# Shaping a nanobody against an RsaL-like helix-turn-helix protein

The nanobody covers a largely nonpolar helix face and the neighbouring loops on its target, an RsaL-like HTH domain-containing protein from Pseudomonadota. All structures and binding outcomes here are computed predictions, not laboratory measurements.

Target: MSKLPAPGKKQPKPSLGNIKAVRLARGENQMQFWSRLGVTQSGGSRYEAGRGIPQPTGILAMLYLTGAIDDAALAKAKKAAKA

Starting nanobody: QVQLQESGGGLVQAGDSLRLSCAASGRTSSSIYMGWFRQAPGKEREFVAASLPGGLISDSVKGRFTISRNNAKNTVYLQMNSLKPEDTAVYYCVAFVFDLGSDGSVLDGYDYWGQGTQVTVSS

Structure prediction before any mutation:
């Protein structure tokens, strides 16, 4: 298992163009994966089927997948957005 | 497709300041966002800062580090003030690049990483 290559080497990266593979590599169903990003299960299913991902959603996904924001930060932001 | 050139690392004393730079070249059209991660020995890589509108700064360095960008040079800077020994790490520049469709949607996204620059803060 080598999902995280050594620092300083060119890393294989998940493609937003094949985001289903990204989700499956994480072992998550659509609800688990997409809801953390504020996307409904049905919205996520459409993105996985080839519908273009809105730029704000794509940016958020990349920030999360690279570790710039973690699950705690996402949960806090989602709670704040509902207030 | 995007090459990142980091500079500015070195050995400094606690309380000193240091400025890191990272210049991006190659595929630099539209939708490129830049930032910094760091990795201390024996620890996982952690986020430091990203040059988004308003700037995104990790809580661990907020108030001490600031990020800025020169769009004309496609260069991001990390100003590190009041350095502490716990800031010792290899600092990696990262670039996030998005391919957009004609309607503005994301067709694909990429992250490119530099080789890293060492910052060592002695007490």
């Amino acid at each position: 298992m080598s999902k995280l290559p050594a620092p300083g080497k060119k890393q294989p990266k998940p493609s937003l163009g094949n985001i289903k593979a990204v989700r499956l590599a994480r072992g998550e169903n659509q609800m688990q994966f997409w809801s953390r990003l504020g996307v409904t299960q049905s919205g996520g299913s459409r993105y996985e089927a080839g519908r273009g991902i809105p730029q704000p959603t794509g940016i958020l996904a990349m920030l999360y997948l690279t570790g710039a924001i973690d699950d705690a930060a996402l949960a806090k932001a989602k709670k704040a957005a509902k207030a | 497709q995007v090459q990142l050139q980091e500079s500015g690392g070195g050995l400094v004393q606690a309380g000193d300041s240091l400025r890191l730079s990272c210049a991006a070249s190659g595929r630099t059209s539209s939708s490129i966002y830049m930032g910094w991660f760091r990795q201390a020995p024996g620890k996982e890589r952690e986020f430091v800062a990203a040059s988004l509108p308003g700037g995104l700064i990790s809580d661990s360095v907020k108030g001490r580090f600031t990020i800025s960008r020169n769009n004309a040079k496609n260069t991001v800077y990390l100003q590190m003030n009041s350095l502490k020994p716990e800031d010792t790490a290899v600092y990696y520049c990262v670039a996030f690049v998005f391919d957009l469709g004609s309607d503005g949607s994301v067709l694909d996204g990429y992250d490119y990483w530099g080789q890293g620059t060492q910052v060592t803060v002695s007490s």

Residues are numbered sequentially along each chain, not by an antibody scheme. Swaps are always in the nanobody, and each variant is compared with the working design, the best so far.

## Ser105→Thr + Tyr110→Ile

In CDR3, Ser105 rests against target Gly52 and Tyr110 against target Lys13. What do branched replacements do?

Result: Predicted binding is much weaker, and no reliable pose emerges. Crowding near the target loop or loss of the aromatic ring could be responsible.

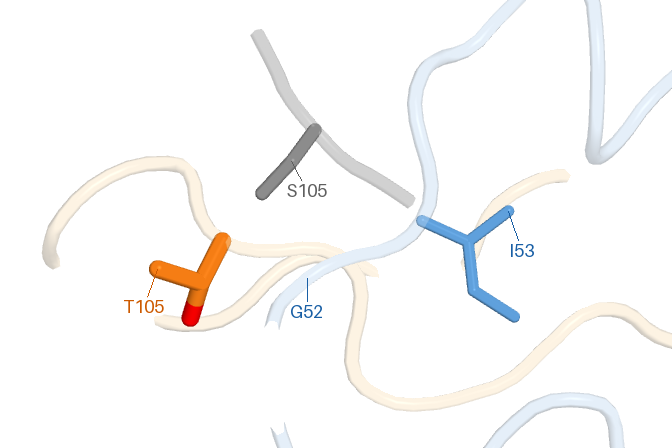
Ser105→Thr overlaid on the earlier pose near target Gly52 and Ile53, with old side chains gray, new ones orange and target residues blue. In every panel, a dashed line is a polar contact in that particular model; the discussion ignores those that don't recur across predictions.

## Ser105→Ile + Tyr112→Gln

Can Ser105, beside target Gly52, grow larger while CDR3's Tyr112, which has no lasting contact, becomes glutamine?

Result: Predicted affinity decreases sharply, leaving the pose uncertain. Position 105 may have little room for branching, though neither swap there comes alone.

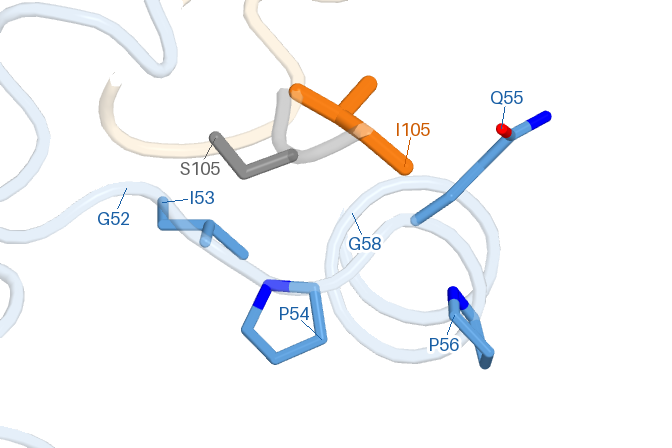
Ser105→Ile overlaid on the earlier pose near target Gly52, Ile53 and Gln55.

## Ser31→Asn + Asp111→Thr

Ser31 in CDR1 grazes target Gln55, and Asp111 in CDR3 lies against target Lys13 and Thr66. How do neutral polar replacements fare?

Result: Predicted binding is essentially unchanged, so the working design stays. Asn31 makes no lasting contact, Thr111 brushes target Lys13, Pro14, Met62 and Thr66, and framework Arg45 gains a hydrogen bond to the target's Pro5 backbone. The aspartate's charge seems dispensable.

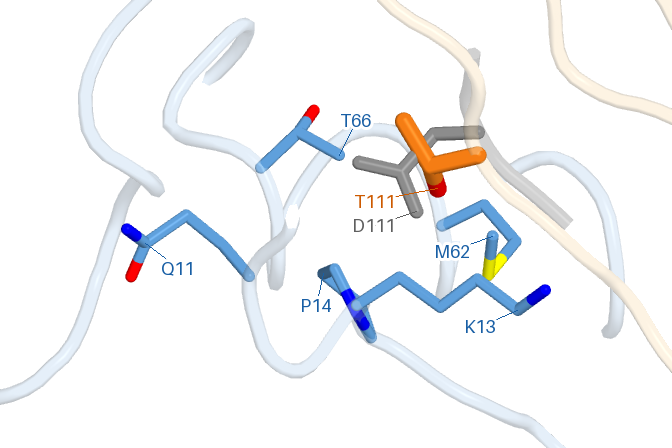
Asp111→Thr with target Lys13, Pro14, Met62 and Thr66.

## Leu107→Pro + Gly109→Ala

Leu107 skims target Leu16 and Gly17, while Gly109 skims target Pro14, Ser15, Leu16 and Met62. What if this stretch of CDR3 is stiffened?

Result: Predicted binding is far weaker, with no dependable pose. Both swaps restrict the backbone, perhaps preventing the bend the loop needs.

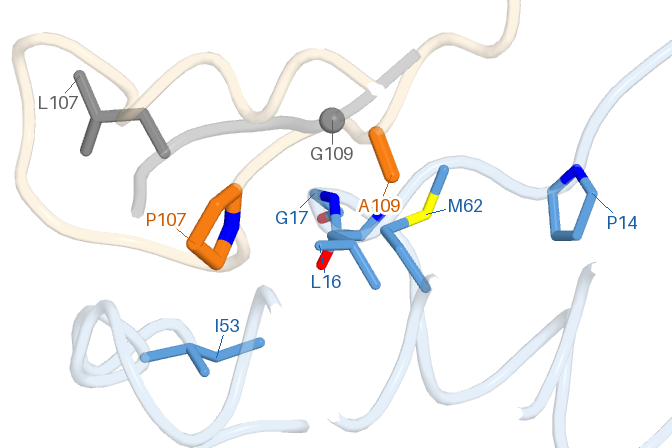
Leu107→Pro + Gly109→Ala overlaid on the earlier pose near target Pro14, Leu16 and Gly17.

## Ser31→Gly + Leu56→Ile

Ser31 lightly touches target Gln55, as CDR2's Leu56 does target Ile69. Do these peripheral positions matter?

Result: Predicted affinity decreases, and the nanobody's placement becomes uncertain. Such faint contacts do not explain the loss.

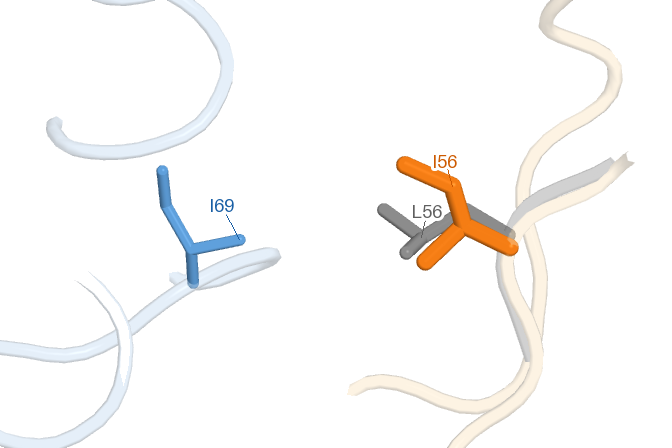
Leu56→Ile overlaid on the earlier pose beside target Ile69.

## Asp111→Ala

What happens when Asp111, against target Lys13 and Thr66, is trimmed to a methyl side chain?

Result: Predicted binding is stronger, and this variant becomes the working design. Ala111 lightly touches target Gln11, Pro12, Lys13, Met62 and Thr66. A small neutral residue probably fits without the cost of partly burying a charge. Threonine, also neutral, brings no gain in its paired variant, so size may count too.

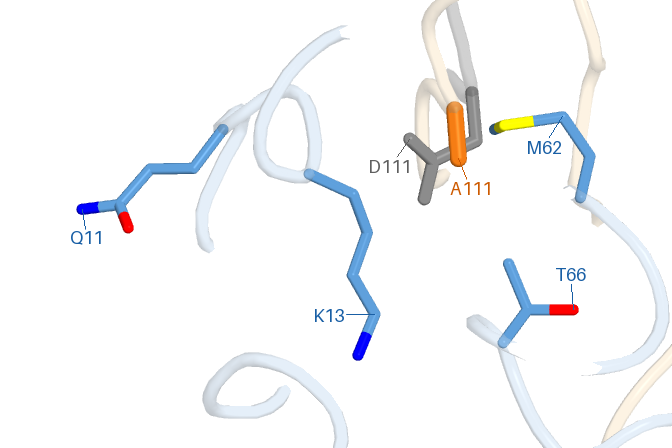
Asp111→Ala with target Gln11, Lys13, Met62 and Thr66.

## Leu52→Val + Phe98→Trp

CDR2's Leu52 meets target Leu63, and CDR3's Phe98 nestles among target Leu16, Gly58, Ile59 and Met62. Can one shrink while the other grows?

Result: Predicted affinity falls steeply. Val52 only grazes target Ile59 and Leu63, while Trp98 keeps the helix contacts but loses target Leu16. Either looser packing or an oversized ring could be the cause.

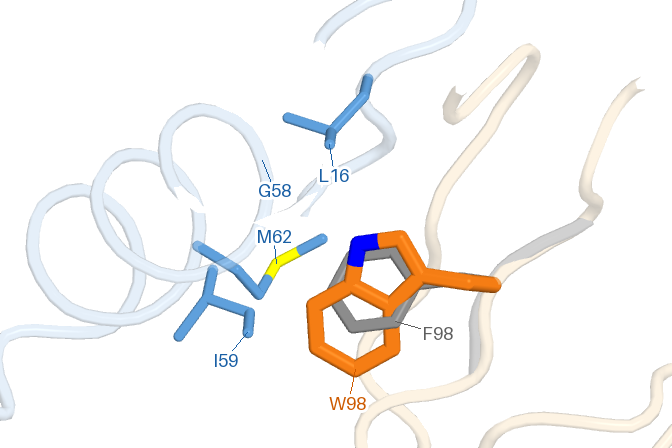
Phe98→Trp with target Leu16, Gly58, Ile59 and Met62.

## Gly104→Ala + Tyr112→Phe

The backbone of CDR3's Gly104 hydrogen-bonds to target Gln55, while Tyr112 has no stable partner. What follows from adding a methyl and removing a hydroxyl?

Result: Predicted binding is much weaker, and no convincing pose forms. Glycine may allow a turn that alanine strains, although the swaps cannot be separated.

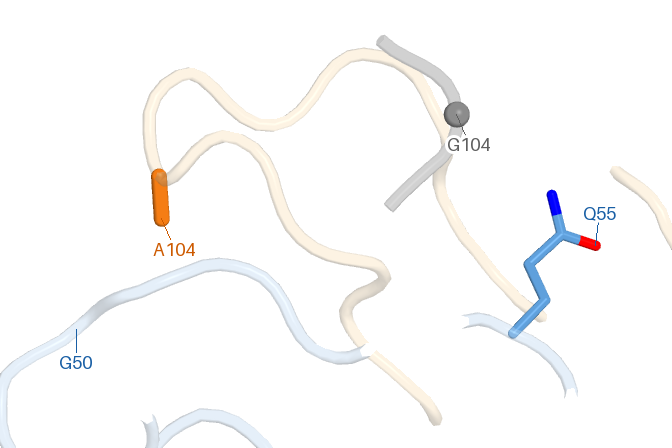
Gly104→Ala overlaid on the earlier pose near target Gly50 and Gln55.

## Leu100→Thr + Gly104→Ser

In CDR3, Leu100 leans on target Gln55 and Gly104 bonds to it. Do hydroxyl side chains suit this polar neighbour?

Result: There is a large decrease in predicted affinity, with the pose unresolved. Leucine's nonpolar cover, glycine's flexibility or both may be needed.

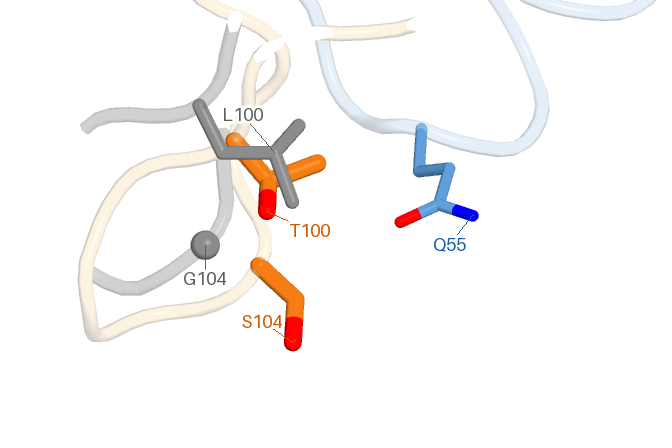
Leu100→Thr + Gly104→Ser beside target Gln55.

## Val106→Ile + Leu107→Lys

Val106 pairs its backbone with target Ile53 and sits against that residue and target Gln55. Leu107 grazes target Gly17 and Gly52. What do longer side chains do?

Result: Predicted affinity increases, and both swaps join the working design. Ile106 keeps the backbone bond and packing and also reaches target Gly58, while Lys107 retains the same light contacts. Better filling by isoleucine is plausible, but lysine may contribute by suiting an exposed position.

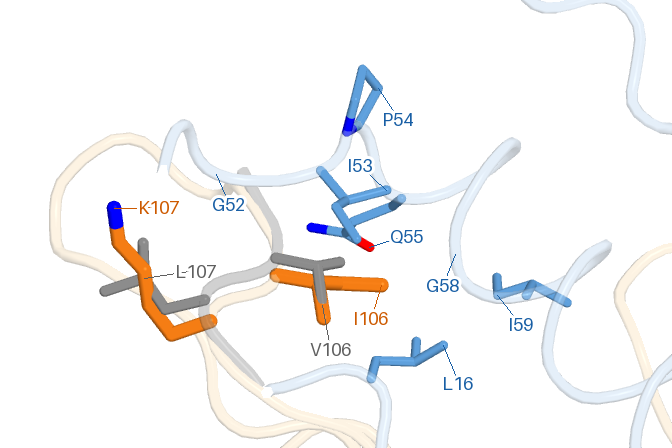
Val106→Ile + Leu107→Lys with target Gly52, Ile53, Gln55 and Gly58.

## Asp108→Ala

CDR3's Asp108 hydrogen-bonds to target Ser15 and the backbone of target Gly17, which it also rests against. How does alanine compare?

Result: Predicted binding is weaker. Ala108 merely brushes target Leu16 and Gly17, and the hydrogen bonds disappear. This carboxylate apparently earns its place by anchoring the target loop.

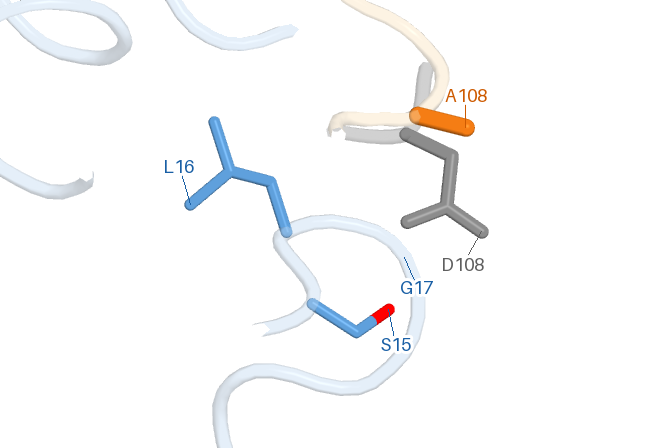
Asp108→Ala with target Ser15, Leu16 and Gly17.

## Leu52→Phe + Ile106→Asp

Leu52 contacts target Leu63. Ile106 bonds to the target's Ile53 backbone and fits against target Ile53, Gln55 and Gly58. What do a ring and a charge bring?

Result: Predicted affinity drops heavily, and no trustworthy pose remains. Aspartate is probably costly in the mostly nonpolar space at 106, though Phe52 may share the blame.

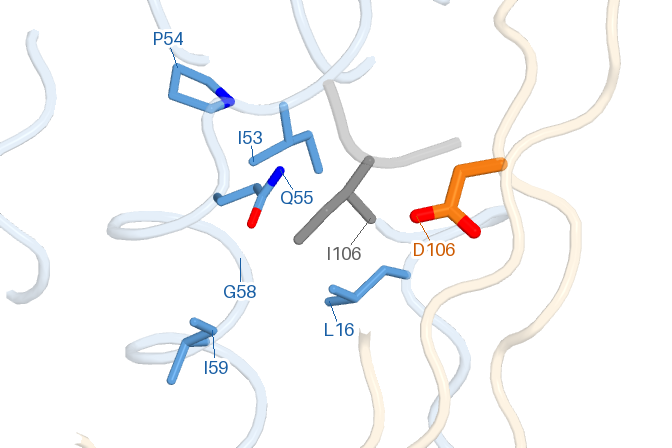
Ile106→Asp overlaid on the earlier pose near target Ile53, Gln55 and Gly58.

## Leu100→Asp

Can a carboxylate stand in for Leu100, which lies against target Gln55 in the starting design?

Result: Predicted binding is far weaker, without a settled pose. Together with the threonine variant, this suggests that position 100 needs nonpolar bulk, whether for the target or for the loop's own shape.

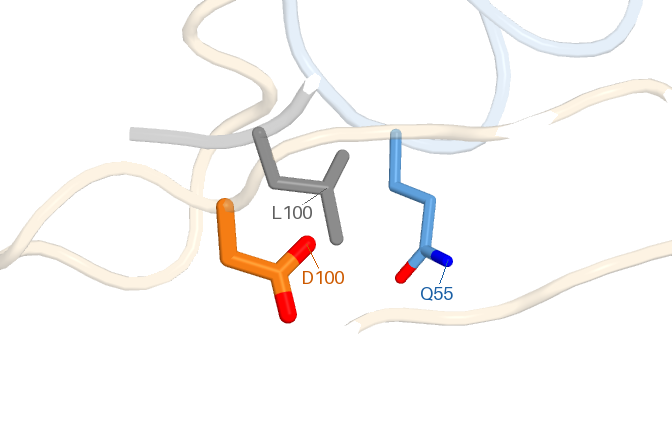
Leu100→Asp beside target Gln55.

## Phe98→Ile

Phe98 spans target Leu16, Gly58, Ile59 and Met62. What does a smaller nonpolar residue do there?

Result: Predicted affinity decreases greatly. Ile98 just reaches target Ile59, and although the nanobody's Ile106 picks up target Leu16, its Phe96 loses target Leu63. The flat ring probably fills a hollow over target Gly58 that isoleucine cannot.

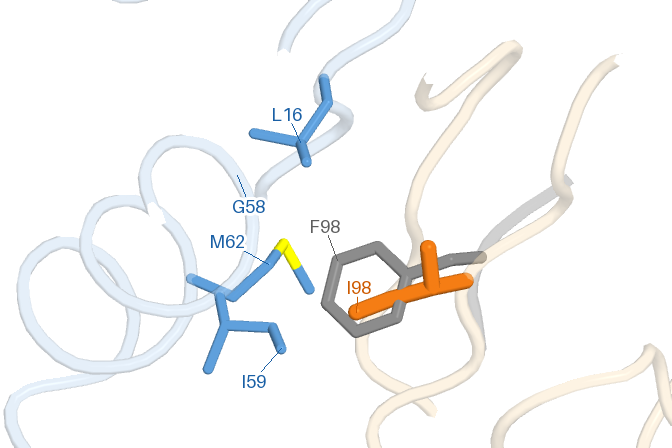
Phe98→Ile with target Leu16, Gly58, Ile59 and Met62.

## Tyr33→Ile + Ala111→Val

CDR1's Tyr33 sits on target Ile59, and Ala111 skims target Gln11, Pro12, Met62 and Thr66. How do branched hydrocarbons fare here?

Result: Predicted binding becomes much weaker. Ile33 still meets target Ile59, and Val111 presses on target Pro14. The contacts offer no clear explanation, though the lost ring or added bulk might shift the fit.

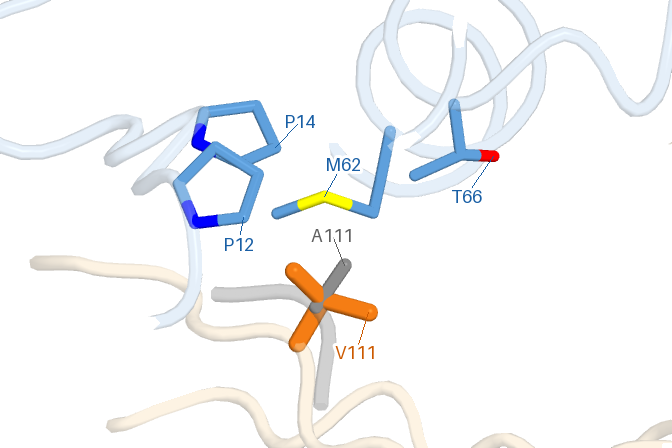
Ala111→Val with target Pro12, Pro14, Met62 and Thr66.

## Leu52→Phe + Phe96→Gln

Leu52 touches target Leu63, while CDR3's Phe96 covers target Met62, Leu63 and Thr66. What if 52 turns aromatic and 96 polar?

Result: A steep fall in predicted affinity comes with an uncertain pose. Glutamine likely suits this greasy helix face poorly, but Phe52 again confounds the reading.

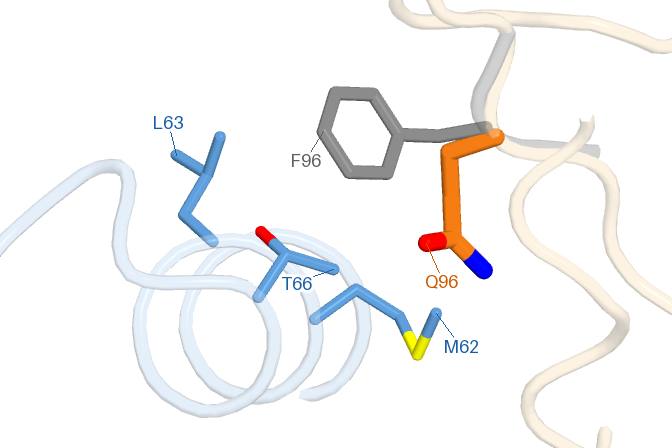
Phe96→Gln overlaid on the earlier pose near target Met62, Leu63 and Thr66.

## Phe98→Tyr

What does adding a hydroxyl do to Phe98, amid target Leu16, Gly58, Ile59 and Met62?

Result: Predicted binding is much weaker. Tyr98 hydrogen-bonds to the target's Gly58 backbone and keeps target Leu16 and Ile59, but loses target Met62. The nanobody's Ile106 gains target Leu16. The new bond apparently cannot pay for disturbing a snug nonpolar fit.

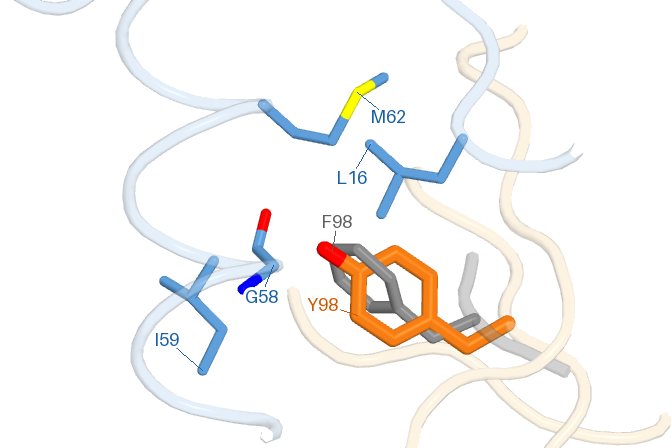
Phe98→Tyr with target Leu16, Gly58, Ile59 and Met62.

## Leu56→Thr + Gly104→Pro

Leu56 brushes target Leu63, Ala68 and Ile69, and Gly104's backbone bonds to target Gln55. What do threonine and proline change?

Result: Predicted affinity decreases sharply, and no clear pose is found. Proline restricts the turn and lacks a backbone NH. Every Gly104 replacement accompanies a large loss, suggesting that glycine matters, though none is tested alone.

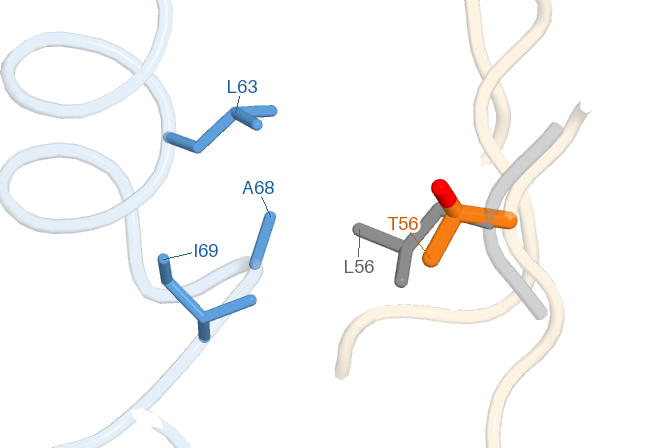
Leu56→Thr overlaid on the earlier pose near target Leu63, Ala68 and Ile69.

## Leu52→Ile + Gly101→Tyr

Leu52 rests on target Leu63, whereas CDR3's Gly101 makes no lasting contact. What do an isomer and a new ring do?

Result: Predicted binding is stronger, and both swaps enter the working design. Tyr101 lies against target Gly52 and hydrogen-bonds to the target's Gly50 backbone. Ile52 only grazes target Ile59 and Leu63, but the nanobody's Leu56 now settles against that leucine. Tyrosine's added reach is a plausible source of the gain, though neither swap is isolated.

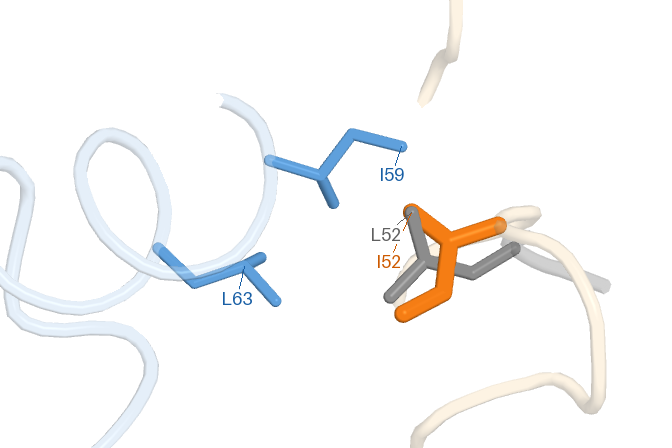
Leu52→Ile with target Ile59 and Leu63.

## Leu52→Ile + Gly101→Tyr + Val106→Ile + Leu107→Lys + Asp111→Ala

The best design overall carries these swaps. Its predicted binding is far stronger than the starting nanobody's, and its interface is modelled with confidence.

Final nanobody: QVQLQESGGGLVQAGDSLRLSCAASGRTSSSIYMGWFRQAPGKEREFVAASIPGGLISDSVKGRFTISRNNAKNTVYLQMNSLKPEDTAVYYCVAFVFDLYSDGSIKDGYAYWGQGTQVTVSS

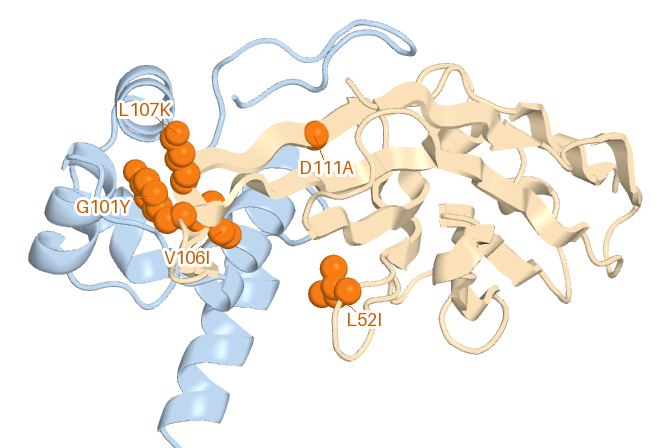
The whole final complex, with the target pale blue, the nanobody pale orange and side chains that differ from the start as orange spheres.

## What does this target want from a binder?

The predictions favor nonpolar cover for the target helix from Gly58 to Thr66, supplied by the nanobody's Tyr33, Leu56, Phe96 and especially Phe98. Framework Phe37, Phe47 and Trp113 extend that cover around the helix end.

Along the target loops, they favor hydrogen bonds backed by close packing: nanobody Ile106 with target Ile53, nanobody Asp108 with target Ser15 to Gly17, and probably nanobody Tyr101 with target Gly50. They also favor nonpolar bulk at 100 and a small neutral residue at 111.

The clearest things to avoid are isoleucine or tyrosine at 98, aspartate at 100 and loss of the carboxylate at 108. Paired swaps argue less directly against charge at 106, polarity at 96, branching at 105 and replacing the glycines at 104 and 109.